A binder for this site on the DUF6314 domain-containing protein from Actinomycetes has a mixed surface to deal with. It is mostly β-strand, with backbone groups available for hydrogen bonding and aromatic and aliphatic side chains lying close to charged ones. Covering the greasy parts can mean taking water away from polar groups, which then need new partners. All the structures and binding effects I describe are computed, and none is measured.

Target sequence: MDPFPVTDLESYLGGHWRIDRVIVDAAGAPAGGFTGHAAITPEGDGVLRYRERGTLRLGTHTGEASRTLRYEVTGPGRADVRFEHGGFFHAVDLREGRWRTEHPCAADLYRVAYRVLGPGQWSQEWTVSGPAKDHTIRSAFHRLAGHPGRLRPGGDR

Starting 65-residue minibinder: MSSHIETKVEVKEESTIIRFFNEGVLIYRVKFPRIREKSSLILTIDPPWKFGIVFDGDKVTVEQL

Here is the predicted structure of the unmutated complex.
Amino acid sequence: MDPFPVTDLESYLGGHWRIDRVIVDAAGAPAGGFTGHAAITPEGDGVLRYRERGTLRLGTHTGEASRTLRYEVTGPGRADVRFEHGGFFHAVDLREGRWRTEHPCAADLYRVAYRVLGPGQWSQEWTVSGPAKDHTIRSAFHRLAGHPGRLRPGGDR
Amino acid sequence: MSSHIETKVEVKEESTIIRFFNEGVLIYRVKFPRIREKSSLILTIDPPWKFGIVFDGDKVTVEQL
Repeated sequence: MDPFPVTDLESYLGGHWRIDRVIVDAAGAPAGGFTGHAAITPEGDGVLRYRERGTLRLGTHTGEASRTLRYEVTGPGRADVRFEHGGFFHAVDLREGRWRTEHPCAADLYRVAYRVLGPGQWSQEWTVSGPAKDHTIRSAFHRLAGHPGRLRPGGDR
Repeated sequence: MSSHIETKVEVKEESTIIRFFNEGVLIYRVKFPRIREKSSLILTIDPPWKFGIVFDGDKVTVEQL
């Protein structure tokens, strides 16, 4: 499968995305899932606000989960990903339609892999390996074509 | 990125909200319907932080694993 290079992250990432996420344990068994959406909107100065929201499934329980991140574009195909009010999360470079990086944290090794699979499809895979930890989080993103109507009437930005 | 995650739990009549903070910054929020039976679950958040959550009546405890 050929990667899909991205040089204009704001143009590529901007918009609305369906998210399908699975968590698998060290034995490869399902440990949880998430289904939801991300809205990625420009805030000026090369910054994109990423807001995800959806349904988290853990065993027999379900809940609503949400998170905000910021993608700070640093150059062609490149961004620093940050938590909502500044803390660095990781860097990304999608000029080749894929990106891998890793960092140690205490006794654990964290890896992320990005793959861009087409004009409306990308994915992330987070993997941790450590003395007591071994699991994977896979997230698939599919672009939602246009808005089928207003998402929220009445004045939200 | 700090490996320590602070959590704050709010147990309401119809729901339980758990907020997760890294270095004072909200990084994740989950809202469950109120769970009255004794139960436990494992929550994993990318980059991977793992938590055990125990529901025991009005008492909800969160432990970073």

In the starting model, the binder's third strand pairs with a target strand, through backbone hydrogen bonds from binder R29 and K31 to target S66 and E64. The fourth strand covers target L56 and L58, and the loop after it meets target R67, F89, Y110 and W126. Each design is made from the best so far, which I call the incumbent.

The first design changes F to I at position 32, I to V at position 35 and D to E at position 46, which renders the binder no more or less sticky in the prediction. The longer loop residue E46 keeps the salt bridge to target R67 and reaches target R21 and S139, but loses a backbone hydrogen bond to R67. Binder I32 only grazes target T62 and G63, where phenylalanine packs. Gains and losses may cancel, and the start remains the incumbent.

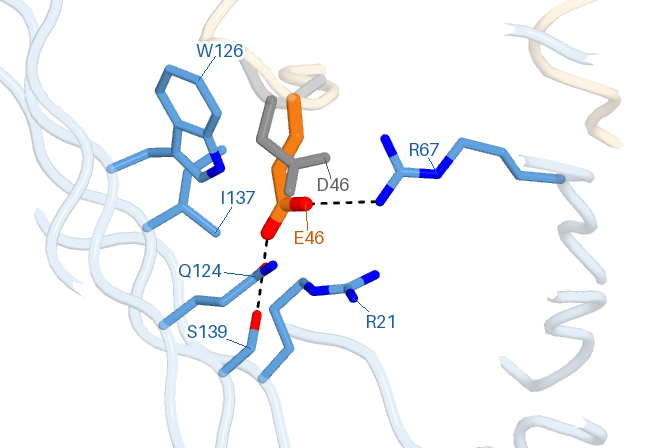
D to E at position 46, with the old side chain gray, the new one orange and target residues, including R21, R67 and S139, blue. The close-ups each come from a single predicted structure, whose polar contacts are dashed; only those that persist from model to model count as bonds in the text.

Carrying P to W at position 48 and W to V at position 49, the binder is predicted to be weaker than the incumbent. These residues open the fifth strand. Proline lies against target Y110, V128 and H135, whereas tryptophan keeps only Y110 and gives up the backbone hydrogen bond to it. Binder V49 loses target F83. Either loss could be responsible.

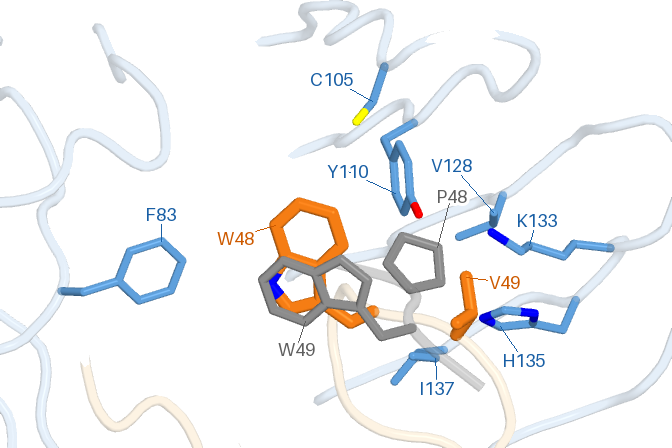
P to W at position 48 and W to V at position 49, with target F83, Y110, V128 and H135.

Under Y to R at position 28, F to I at position 32 and E to L at position 37, predicted affinity goes down sharply. The binder can no longer be placed reliably, so there are no new contacts to read. Its Y28, in the pairing strand, normally rests on target A65 and R67, and an arginine there might repel R67. That is only an inference, with three substitutions made together.

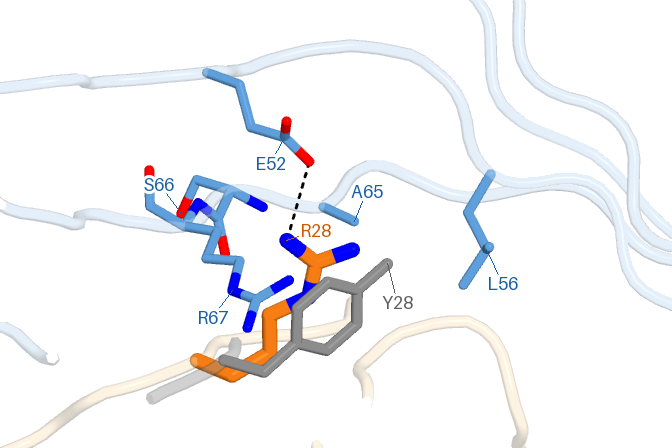
Y to R at position 28, with target A65, S66 and R67.

Changing P to W at position 47 and P to T at position 48 makes the modelled binder less sticky. Binder W47 meets the same aromatics as proline, target F89, Y110 and W126, but neighbouring D46 loses target W126 and its backbone hydrogen bond to R67. Binder T48 trades proline's contacts for a backbone hydrogen bond to target K133. The loop seems to sit less snugly.

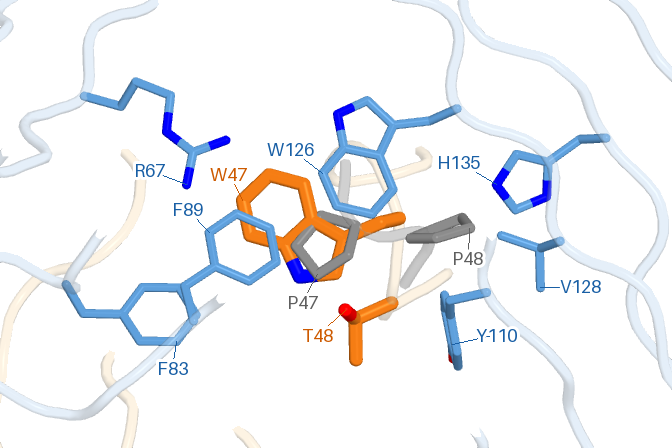
P to W at position 47 and P to T at position 48, with target R67, F89, Y110 and W126.

With S to D at position 3 and P to G at position 48, the design is expected to bind more strongly than the incumbent. In the N-terminal loop, serine only brushes target C105, while aspartate packs against it, hydrogen bonds to target Y110 and pairs with K133, despite the like charge of D108 nearby. Glycine gives up proline's contacts for a backbone hydrogen bond to target H135, perhaps because it allows a closer approach. Binder I27 also gains a backbone hydrogen bond to target R67. The credit cannot be split, and both substitutions carry forward.

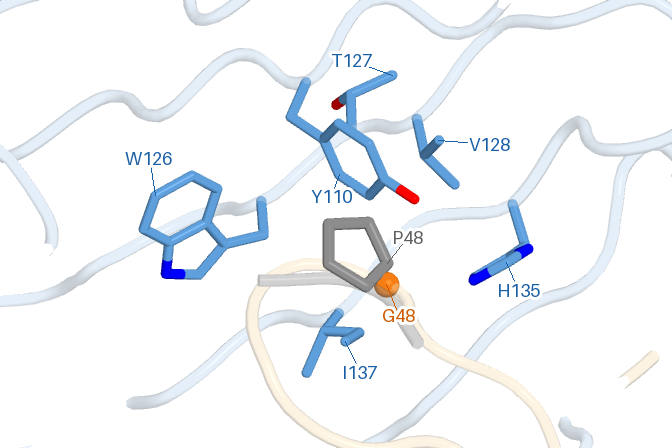
P to G at position 48, with target Y110, V128 and H135.

Under M to F at position 1 and V to S at position 25, computed affinity goes up. The incumbent's methionine contacts only target F89. Phenylalanine adds target H103 and Y110, plus a backbone hydrogen bond to H103, and a flat ring plausibly suits these aromatic neighbours. In the third strand, binder S25 settles against target F83 and may contribute too. Both join the incumbent.

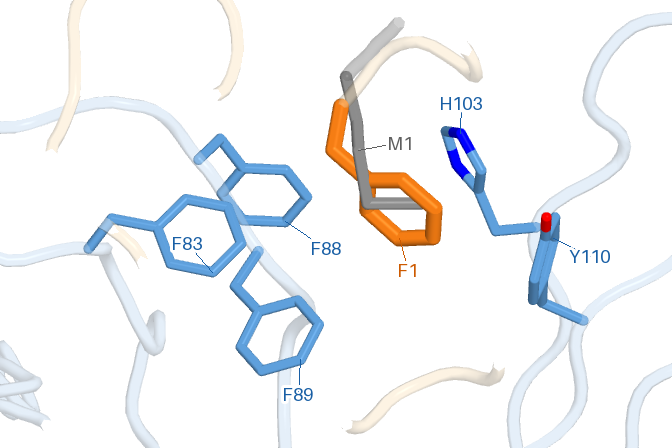
M to F at position 1, with target F89, H103 and Y110.

The combination of P to G at position 33, L to M at position 41 and I to V at position 45 leaves predicted stickiness about the same. Methionine covers target L58 and H61 as leucine does, and binder positions 33 and 45 have little contact before or after. The incumbent stays.

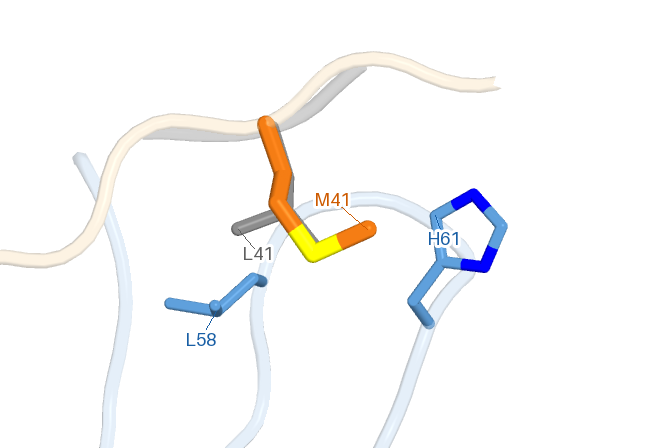
L to M at position 41, with target L58 and H61.

Carrying D to L at position 46 and L to Y at position 65, the binder is predicted to be no different from the incumbent. Leucine keeps the backbone hydrogen bond to target R67 and the packing against W126 and I137, and also leans on target R21 and R67. The negative charge therefore looks dispensable. The binder's last residue still only skims target K133. Neither substitution is kept.

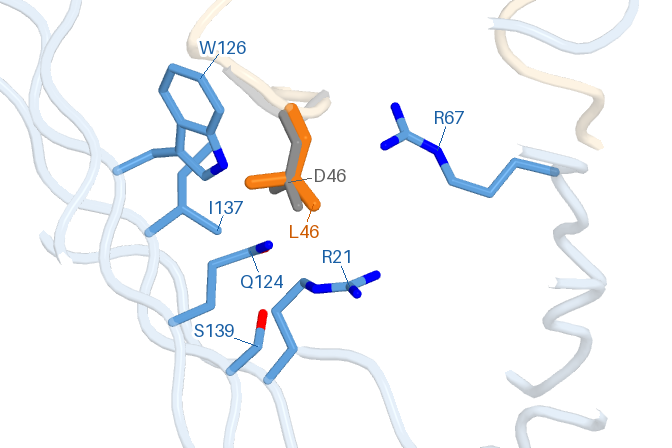
D to L at position 46, with target R21, R67, W126 and I137.

Under I to M at position 35 and L to F at position 43, modelled affinity holds steady. Both keep their target partners: H61 for the loop methionine, L56 and L58 for the fourth-strand phenylalanine. Binder Y28 gains hydrogen bonds to target R21 and E52 without a net benefit, possibly because they merely replace bonds to water. The incumbent is unchanged.

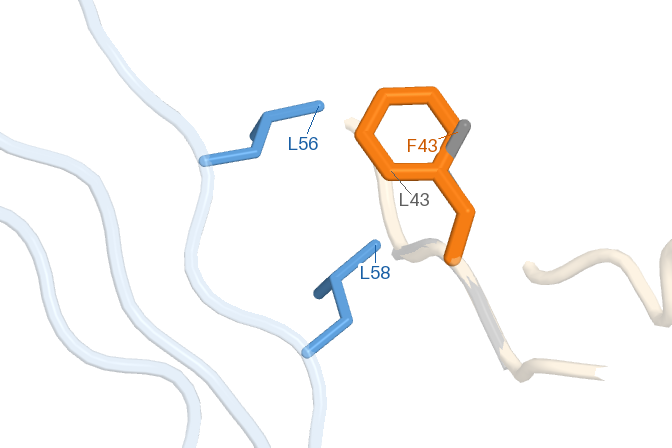
L to F at position 43, with target L56 and L58.

Substituting D to N at position 3, I to V at position 5 and I to V at position 27 renders the binder stickier in the prediction. In the current incumbent, D3 simply rests against target C105. Asparagine adds hydrogen bonds to target D108, Y110 and the C105 backbone. Its neutral amide can donate to a carboxylate that aspartate would repel. That is the likeliest explanation, though it is not isolated, since binder position 5 makes no lasting contact and V27 keeps isoleucine's partners. All three carry forward.

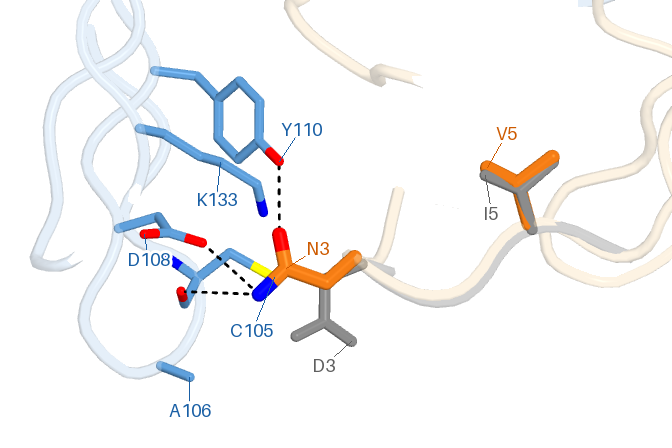
D to N at position 3 and I to V at position 5, with target C105, D108 and Y110.

With P to H at position 33, G to Q at position 48 and L to Q at position 65, the design is expected to bind more weakly than the incumbent. Glutamine 48 touches target Y110, but its backbone bonds to target K133 instead of H135, and binder V27 loses its backbone hydrogen bond to target R67. Positions 33 and 65 remain peripheral, so I suspect the added side chain at 48 shifts the binder.

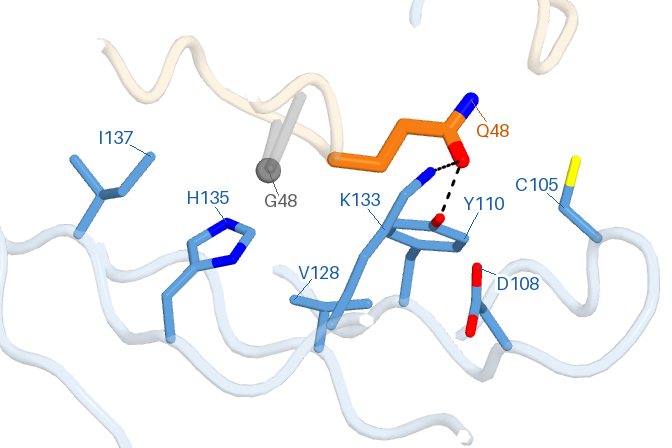
G to Q at position 48, with target Y110, K133 and H135.

Under V to I at position 27 and I to F at position 45, predicted affinity stays level. Isoleucine matches valine's contacts with target R67 and F83, suggesting either will serve. Even a large ring at binder position 45 scarcely reaches target R67 and I137. The incumbent stands.

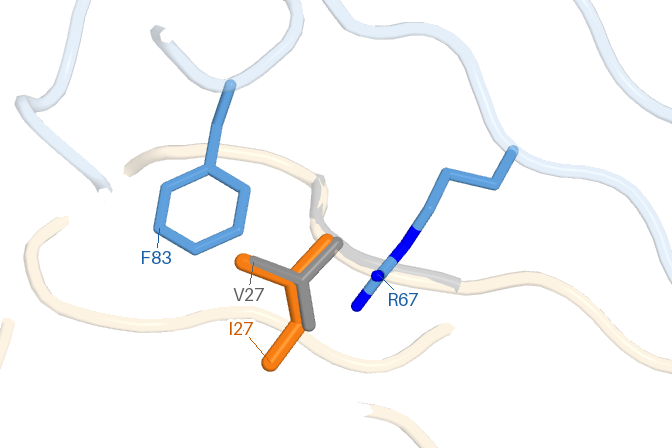
V to I at position 27, with target R67 and F83.

Changing L to F at position 26 and P to D at position 47 makes the modelled binder far less sticky. Aspartate forms a salt bridge with target R67, but keeps only F89 of proline's three aromatic partners, and binder D46 loses its backbone hydrogen bond to R67. Placing a carboxylate among those rings probably costs more than the ion pair returns. Binder F26 moves from the fringe of target residues 83 to 85 into contact with target R157, and may share the blame.

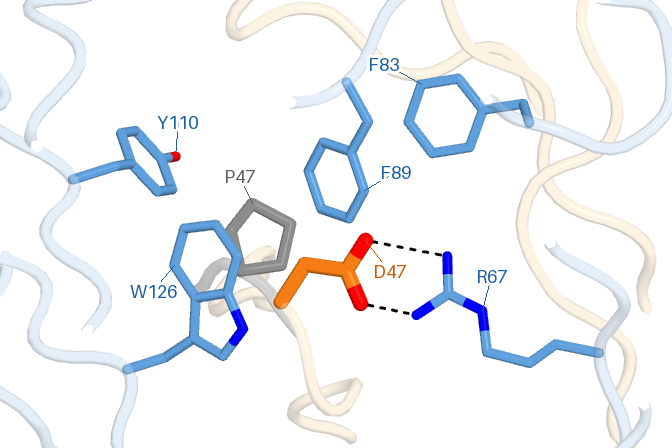
P to D at position 47, with target R67, F89, Y110 and W126.

Carrying F to Q at position 1 and L to N at position 26, the binder is predicted to be weaker than the incumbent. Glutamine loses the ring's contacts with target F89, H103 and Y110, and binder N3 loses its bond to the target C105 backbone. Position 26 is marginal either way, which points toward a loosened N-terminus.

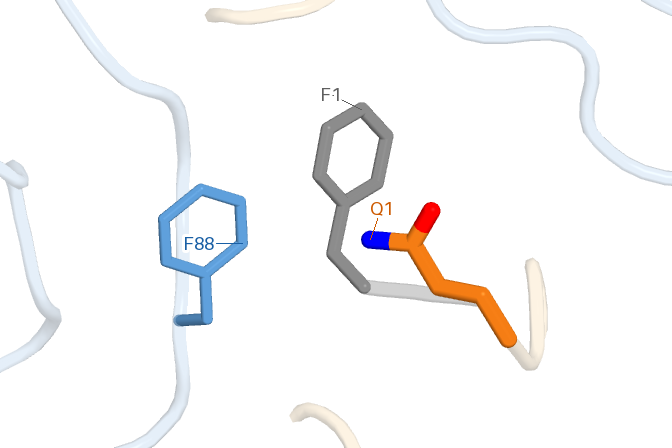
F to Q at position 1, with target F88 and the old binder superimposed on the new pose.

Under D to Y at position 46 and G to N at position 48, computed affinity goes down. Tyrosine keeps aspartate's contacts and adds packing with target R67 and F89. Asparagine meets target C105 and V128, but its backbone bond switches from target H135 to K133. Binder F1 also loses target H103, and N3 its bond to the C105 backbone. Extra bulk here may displace the N-terminus.

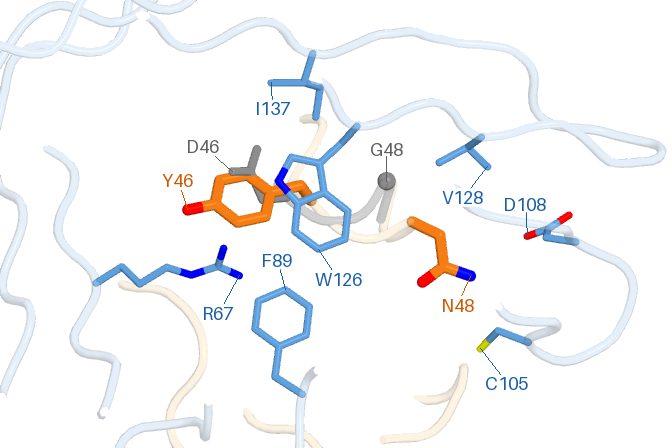
D to Y at position 46 and G to N at position 48, with target R67, F89, C105 and V128.

Substituting S to N at position 25 and R to D at position 29 leaves the binder about as sticky in the prediction. Asparagine, like serine, touches target F83 and hydrogen bonds to the G87 backbone. Position 29 pairs with target S66 through its main chain, which probably explains why reversing the charge is tolerated. Neither is adopted.

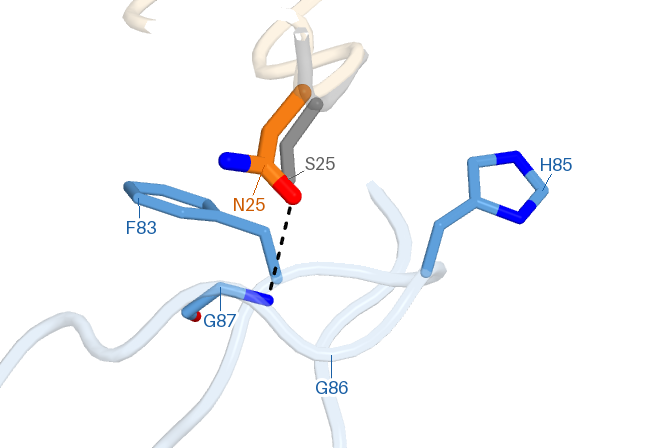
S to N at position 25, with target F83 and G87.

With S to T at position 2, V to A at position 30 and I to T at position 42, the design is expected to bind much like the incumbent. Alanine largely withdraws from target L56 and A65, while binder F32 picks up L56, perhaps compensating. Positions 2 and 42 stay at the margins, and the incumbent is retained.

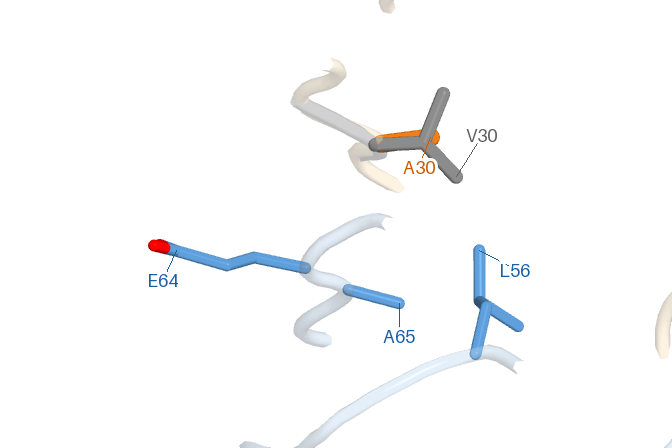
V to A at position 30, with target L56, E64 and A65.

The best design overall differs from the start by F1, N3, V5, S25, V27 and G48. It is predicted to bind far better than the start, with a confidently modelled interface.

Its sequence: FSNHVETKVEVKEESTIIRFFNEGSLVYRVKFPRIREKSSLILTIDPGWKFGIVFDGDKVTVEQL

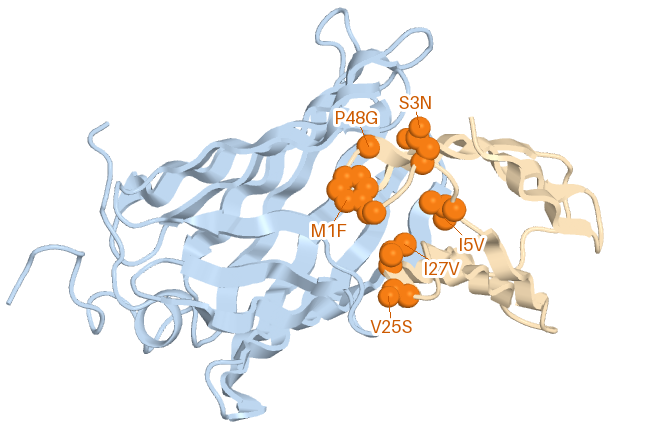
The final complex, with the target pale blue, the binder pale orange and side chains that differ from the start as orange spheres.

The predictions favor a binder whose third strand pairs with target E64 and S66 through positions 31 and 29. Around that pairing they favor a branched hydrophobe at 27, probably tyrosine at 28, and nonpolar side chains at 32, 35, 41 and 43, where exact identity seems flexible. The target's aromatics appear more selective, favoring phenylalanine at binder position 1 and proline at 47, followed by glycine at 48 and probably tryptophan at 49. Asparagine at 3 suits target D108, and a small polar residue at 25 can bond to the target G87 backbone. Position 46 accepts aspartate, glutamate or leucine.

Bearing in mind that these substitutions all come in combinations, the predictions argue against glutamine at 1, arginine at 28, an acid or a bulky ring at 47, and giving up glycine at 48.